# Nanobody design against endoribonuclease YbeY

The target was YbeY from Desulfobacterales, a member of a bacterial endoribonuclease family involved in ribosomal RNA maturation. The site spanned a helical stretch, neighboring strands and the loops around them.

Target sequence (possibly one domain of the protein): MDQIQTTARELLNALDKAEAELSLVVTDDEHIAEINRQYLKRSGPTNVIAFPMGDPEFPEVQPELLGDVIISLQTAEKEAVDAGYPVAERFTELLIHGILHLLGYDHETNDADARQMAEKSRVLTDHLKKTNLPENPGQMIAPV

Starting nanobody (VHH): EVQLVESGGGLVQAGGSLRLSCVASGISVSYAPLAWYRQPPGNERDWVATIAFVSRKEADSVKGRFTVSRDNAKNTLYLQMNSLEPEDTATYYCWDRFNKIWGQGTLVTVSS

Here is the predicted structure of the unmutated complex.
């Protein structure tokens, strides 16, 4: 939890959201699939789901609590193994993805929005590497 | 088909309390980000409170007086309103932002 909280705070700071908060829920494939089925009805990612507190239909409603990011650790592990790189890096990619969705970025509407989100993801990933969190890289995945 | 049905509005004296209900069908309130908005007479709809998966927040204008909550077994979203003031007079609506569905609203009138 401490490493994940530090990473999330650093990401928010890099996004100029130092006063913002979010909730992170780490779960399994069975639980996130139920959420995906009931909430998204075949839209949005199944490895991470974002529940924003803000509403683009009412852009003046922007609470400092951004919302929830829900990540399946089980899917993150499967995807990391399939891609041949560390689970912690995949989890961080999913966390960035969820945070950007809480902030209103989108990759499903058009190519320009998708490129913007991908570029922001790259910048945030590079930022985390530059800040260098050396003590326990393998502990970036928080247990319960 | 997603439907939201509000109830519990009525006439109440200033300082009183009401609990509004929004019964959902076609979605699970456990997994849907839902919100309360209110529309005072002759004005635009104002945000009152939002509940997401685990996060919840009430607007500063009602902080400490109103509480959003849900009962997953009854598939119902609640708004507990305490210390009501005449300025709280409005039609209160339940909003599902993902499906873009409003309920029909329930009128709350707070008399001085």
């Amino acid at each position: 939890m401490d490493q994940i909280q530090t990473t999330a705070r650093e990401l928010l700071n890099a996004l100029d959201k130092a006063e913002a908060e979010l909730s992170l829920v780490v779960t399994d494939d069975e639980h996130i699939a139920e959420i995906n089925r009931q909430y998204l009805k075949r839209s949005g990612p199944t490895n991470v789901i974002a529940f924003p507190m803000g509403d683009p239909e009412f852009p003046e409603v922007q609470p400092e609590l951004l919302g929830d990011v829900i990540i399946s650790l089980q899917t993150a592990e499967k995807e990391a193994v399939d891609a041949g790189y560390p689970v912690a890096e995949r989890f961080t990619e999913l966390l960035i993805h969820g945070i950007l969705h809480l902030l209103g970025y989108d990759h499903e509407t058009n190519d320009a929005d998708a490129r913007q989100m991908a570029e922001k993801s790259r910048v945030l990933t590079d930022h985390l590497k530059k800040t260098n969190l050396p003590e326990n890289p393998g502990q970036m995945i928080a247990p319960v | 088909e997603v439907q939201l049905v509000e109830s519990g509005g009525g006439l109440v004296q200033a300082g009183g309390s009401l609990r509004l209900s929004c019964v959902a069908s076609g979605i699970s309130v456990s997994y849907a980000p839902l919100a309360w908005y209110r529309q005072p007479p002759g004005n635009e709809r104002d945000w009152v409170a939002t509940i997401a998966f685990v996060s919840r927040k009430e607007a500063d204008s009602v902080k400490g007086r109103f509480t959003v909550s849900r009962d997953n077994a009854k598939n119902t979203l609640y708004l507990q309103m305490n210390s009501l003031e005449p300025e709280d007079t409005a039609t209160y609506y339940c909003w599902d932002r993902f499906n873009k569905i409003w309920g029909q609203g329930t009128l709350v009138t707070v008399s001085s």

Residues are numbered sequentially along each chain, not by an antibody scheme. All structures and outcomes here are model predictions, untested by experiment. Each round changed the working design, the best binder so far, and was compared with it.

## 1. Y31E/A32G/S55D/F98Y

In the binder's CDR1, Y31 rested on target E34, I35 and Q38, and A32 grazed target Y39. CDR2's S55 hydrogen-bonded to target S23 and D68, while CDR3's F98 lay against target Y39 and L40.

Predicted binding was far weaker, and the swaps were dropped. No reliable pose emerged. New carboxylates near target E34 and D68 may have been unwelcome, but no single swap could be blamed.

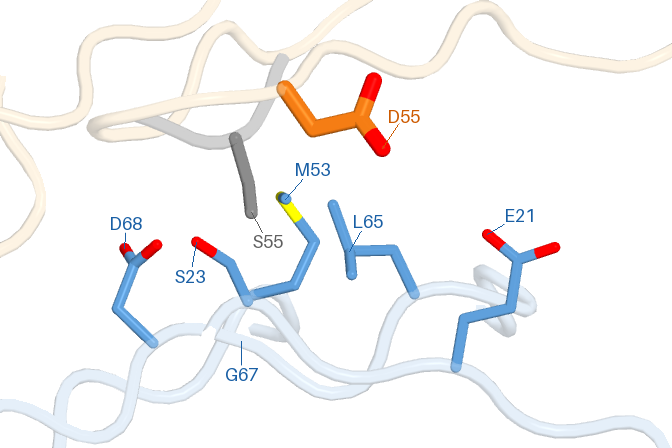
S55D near target S23, L65 and D68, with the old side chain gray, the new one orange and target residues blue. Dashes in these pictures mark polar contacts in a single prediction; the text follows the consensus of the predictions, so the two can differ.

## 2. S55D

This round changed only binder S55, which touched target M53, L65 and G67 besides bonding to S23 and D68.

The variant was far inferior by the score, and the starting design stayed. Its placement was again uncertain. Aspartate probably carried a cost because it replaced a hydroxyl that could donate a hydrogen bond to target D68 with a like charge.

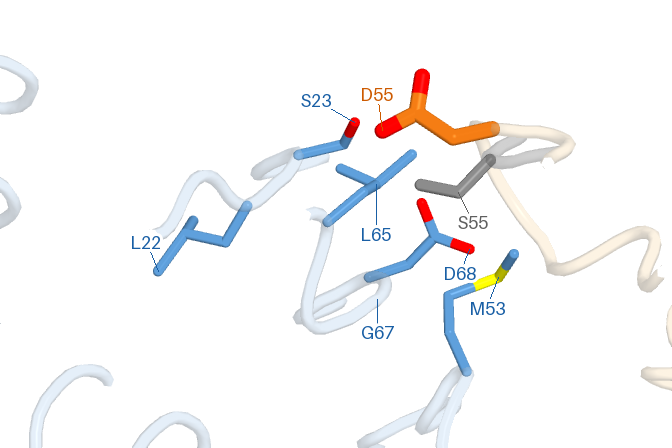
S55D laid onto the earlier design's pose, beside target S23, G67 and D68.

## 3. V54M

Binder V54, in CDR2, touched target V25 and made a backbone hydrogen bond to target D68.

Predicted binding weakened, so valine was retained. Methionine kept the backbone bond but lost V25, and neighboring S55 lost target S23 and G67. The longer, flexible chain may have fitted this strand surface less neatly than compact valine.

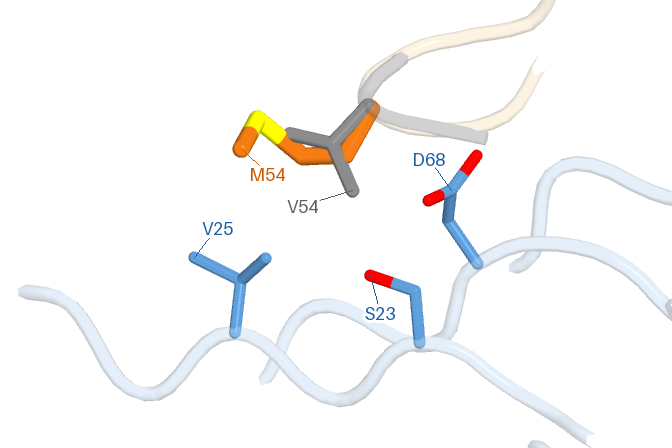
V54M with target S23, V25 and D68.

## 4. Y31L

Binder Y31 laid its ring across E34, I35 and Q38 on the target helix.

Leucine proved inferior by the score and was not kept. It held those contacts and added target Y39, although binder S55 slipped off target M53. The contacts did not clearly explain the decline.

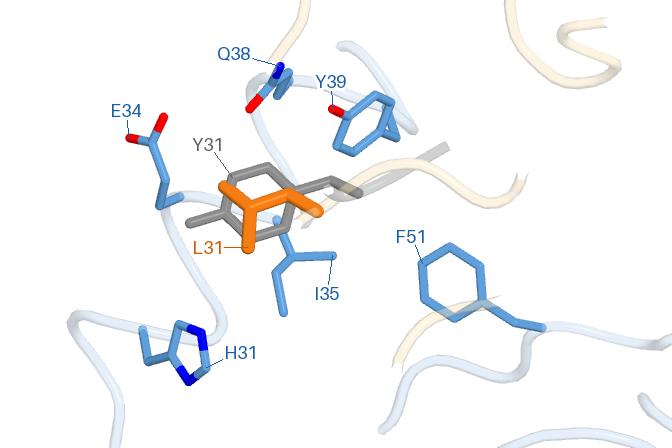
Y31L facing target E34, I35, Q38 and Y39.

## 5. Y31L/P33T/F53L/S55N

Alongside swaps at binder Y31 and S55, this round replaced CDR1's P33, which touched target Y39 and F51, and CDR2's F53, which nestled among target V25, I35, F51, D68 and I70.

Predicted binding was much weaker, and the set was discarded. The model found no dependable pose. Losing aromatic bulk at position 53 may have contributed, but only Y31L had been tried alone.

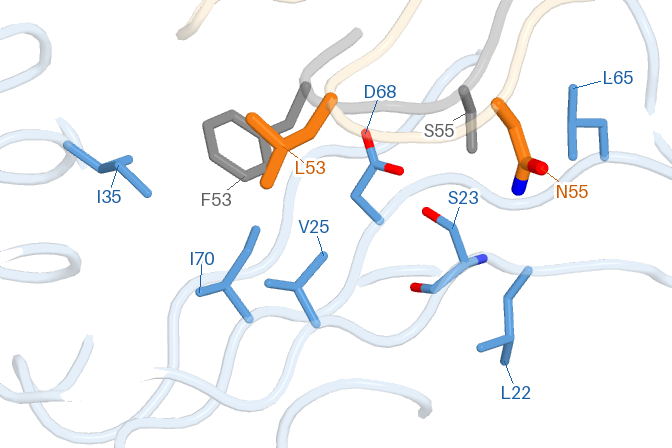
S55N and F53L among target S23, V25, I35, D68 and I70.

## 6. R97Y

Binder R97, in CDR3, hydrogen-bonded to the backbone of target P52 and G54 and lay against target D55.

With tyrosine, predicted binding became far weaker, so arginine stayed. No trustworthy pose remained to inspect. A rigid, neutral ring was presumably a poor substitute for a flexible cation beside backbone carbonyls and an aspartate.

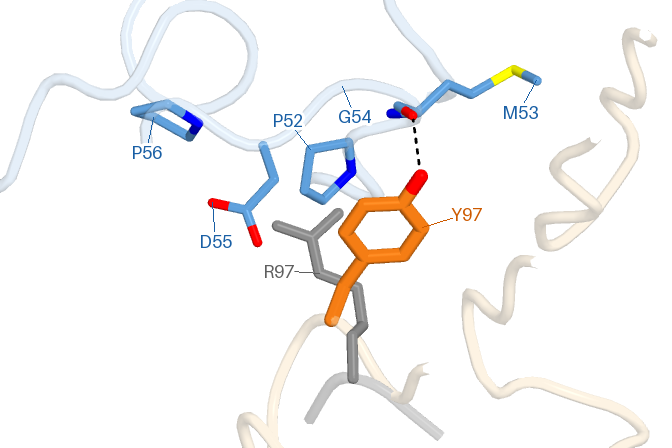
R97Y beside target P52, G54 and D55.

## 7. F53Y

Binder F53 occupied the largely hydrophobic patch around target V25, I35, F51 and I70, with a backbone hydrogen bond to target D68.

Predicted binding was stronger, and this became the working design. Tyrosine kept the backbone bond and all the packing except V25, and added a hydrogen bond to target H31. That new polar partner likely outweighed the losses, which included binder V54's contact with V25 and S55's bond to target S23.

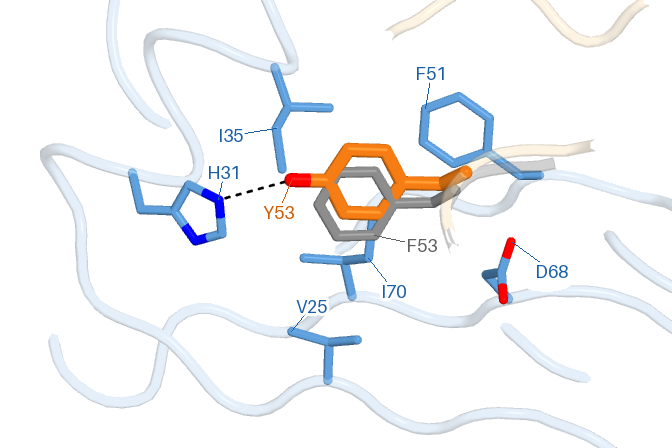
F53Y among target H31, I35, F51 and I70.

## 8. K100R

Binder K100, in CDR3, formed a salt bridge with target E57.

The score was essentially unchanged, and lysine remained. Arginine made the same bridge, suggesting that either cation served here.

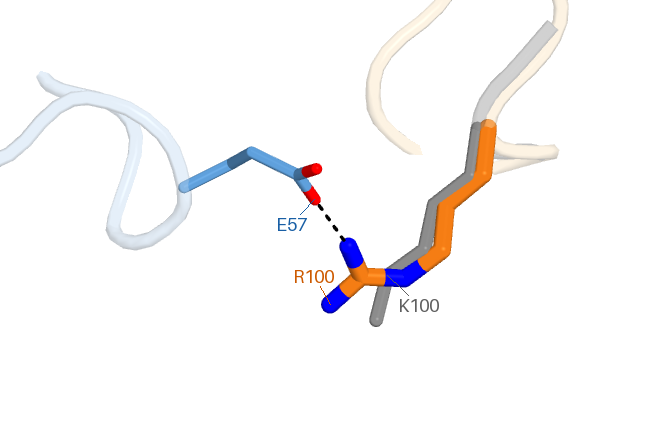
K100R opposite target E57.

## 9. S28N/A52L/R97K/N99D

Binder S28 in CDR1 brushed target Q38, and A52 in CDR2 touched target F51. In CDR3, R97 bonded to the target's loop backbone, while N99 had no lasting partner.

The combination was superior by the score, and all four swaps were carried forward. N28 hydrogen-bonded to Q38, and L52 spread across target F51, P52, M53, G67 and D68. K97 bonded to the backbone of target M53 and G54 and formed a salt bridge with target D55; D99 stayed unpartnered. Elsewhere, binder S55 regained target S23 and binder K57 reached target M53. Fuller packing and charge pairing were both plausible causes, but neither was isolated.

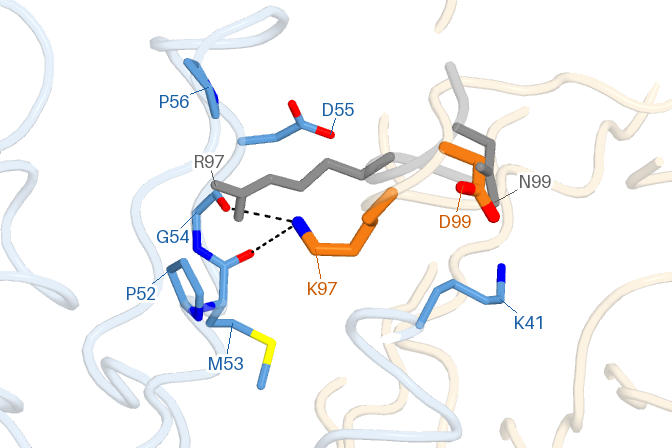
R97K and N99D with target K41, M53, G54 and D55.

## 10. G26Y

Binder G26, in CDR1, made only a glancing contact with target K41.

Predicted binding stayed about level, and the swap was not adopted. Tyrosine found no steady partner, and binder N28 lost its packing on target Q38. The position probably lay too far out for added bulk to help.

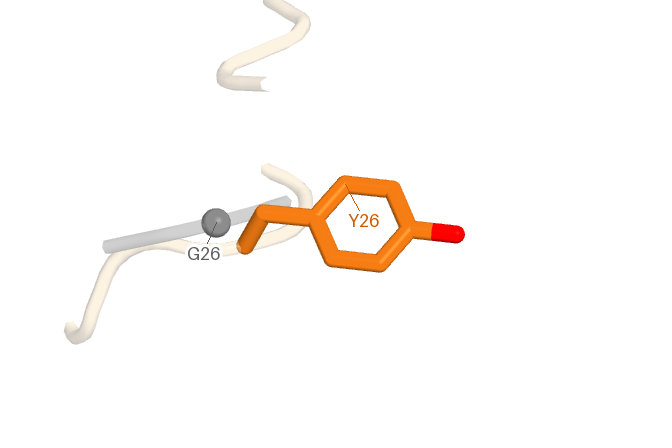
G26Y, with no target residue close enough to be drawn.

## 11. P33A

Binder P33 sat against the rings of target Y39 and F51.

Alanine gave stronger predicted binding and joined the working design. It kept Y39 but lost F51, while binder F98 gained target K41 and N28 eased off target Q38. Removing proline's ring may have let the loops settle differently, though the contacts alone did not explain the gain.

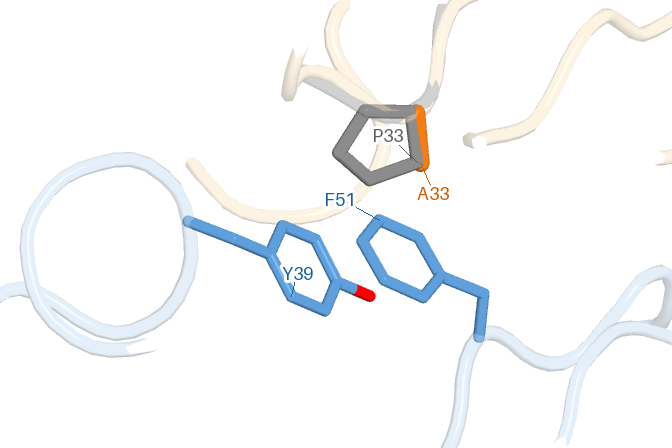
P33A beside target Y39 and F51.

## 12. S55D

In the updated working design, binder S55 hydrogen-bonded to target S23 and D68 and touched target L65.

The swap was inferior by the score and was set aside. This time a pose was available: aspartate kept the S23 bond and the backbone bond to D68, but lost the side-chain bond to D68 and brought a like charge close to it. That supported repulsion as a cost. Binder D99 gained a salt bridge with target K41, which binder F98 no longer touched.

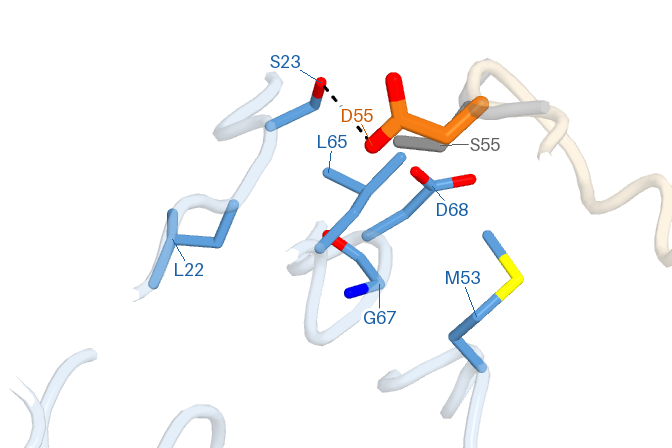
S55D with target S23, L65 and D68.

## 13. A32V/Y53W/S55I/F98L

Binder A32 skimmed target F51, Y53 bonded to target H31, and S55 bonded to target S23 and D68. Binder F98 covered target Y39, L40 and K41.

Predicted binding was much weaker, leaving the working design as it was. V32 reached Y39, and W53 and I55 both packed against the target, but the side-chain hydrogen bonds to H31, S23 and D68 vanished. L98 lost K41. Hydrophobic contact apparently could not replace those bonds, although the swaps' separate effects were unknown.

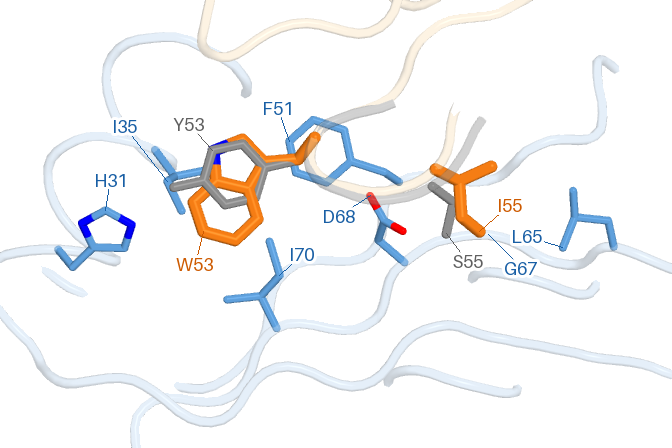
Y53W and S55I among target H31, I35, F51, L65 and D68.

## 14. N28R/S55D/F98N/K100R

Binder N28 by now only brushed target Q38. S55 bonded to target S23 and D68, F98 lay on target Y39, L40 and K41, and K100 paired with target E57.

Predicted binding was about the same, and nothing was carried forward. R28 stayed marginal, and R100 kept the salt bridge. N98 gave up L40 and K41 but hydrogen-bonded to the backbone of Y39. The aspartate at binder position 55 again sat near target D68, so its cost evidently depended on context; the new bond at 98 may have offset it.

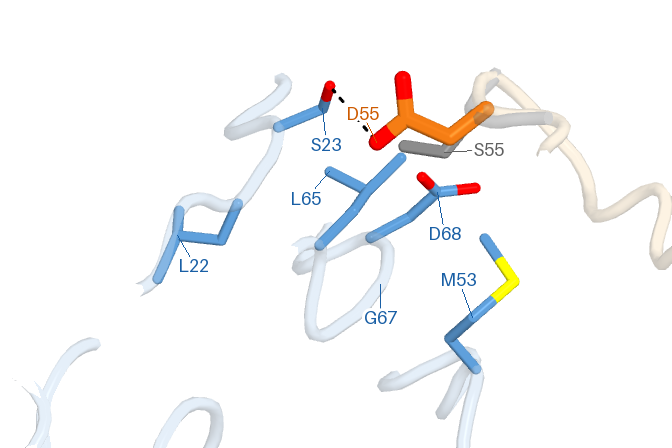
S55D near target S23, L65 and D68.

## 15. S55E/W95K/K97L/K100I

Binder S55 bonded to target S23 and D68. In CDR3, W95 hydrogen-bonded to target D55 and lay on target E57 and F58, while K97 and K100 formed salt bridges with D55 and E57, respectively.

This set was inferior by the score and was not kept. E55 put a like charge near D68. K95 paired with both target D55 and E57 but lost F58, while L97 merely rested on D55 and I100 scarcely reached E57. The new bridges, including one from binder D99 to target K41, seemingly did not cover the combined losses.

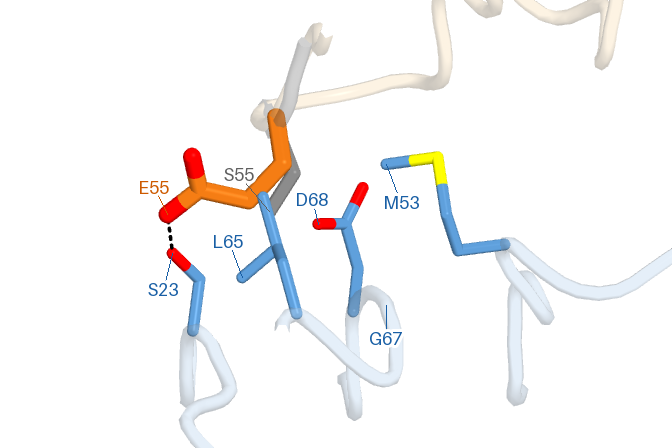
S55E beside target S23, L65 and D68.

## Final design and what the target wants

The best design came from round 11 and carried S28N/P33A/A52L/F53Y/R97K/N99D. Its predicted binding was far stronger than the starting design's, and its interface was modelled with confidence.

Final sequence: EVQLVESGGGLVQAGGSLRLSCVASGINVSYAALAWYRQPPGNERDWVATILYVSRKEADSVKGRFTVSRDNAKNTLYLQMNSLEPEDTATYYCWDKFDKIWGQGTLVTVSS

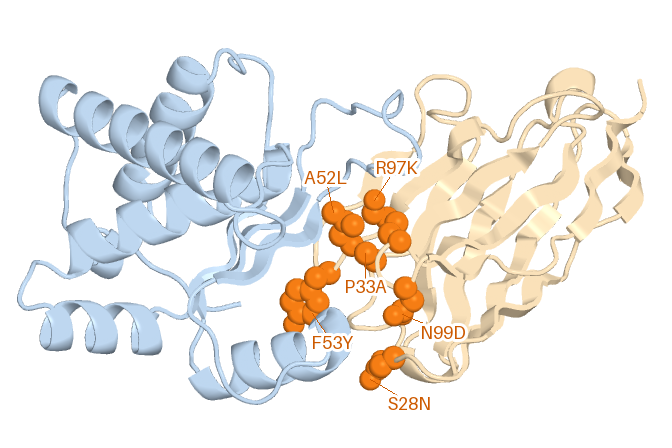
The final complex, with the target pale blue, the binder pale orange and side chains that differ from the start as orange spheres.

The predictions favored a CDR2 anchored to target D68 by backbone hydrogen bonds, with tyrosine at 53 to fill the hydrophobic patch and reach target H31, compact valine at 54, and serine at 55 to bond with target S23 and D68. Leucine at 52 packed broadly, though it was never tried alone.

Toward the target helix, they favored tyrosine at binder position 31 and a small alanine at 33; F98 also packed there, but seemed replaceable in combination. The acidic loop around target D55 and E57 suited cations at binder positions 97 and 100. Binder W95 and framework residues Y37 and W102 enclosed target F58, while W47 covered target V61 and P63, although these framework positions were never varied.

The predictions argued against tyrosine at 97, methionine at 54, leucine at 31 and, in most backgrounds, an acid at 55. Trading hydrogen-bonding side chains for hydrophobic ones across CDR2 also looked unfavorable, and extra bulk at position 26 offered no predicted benefit.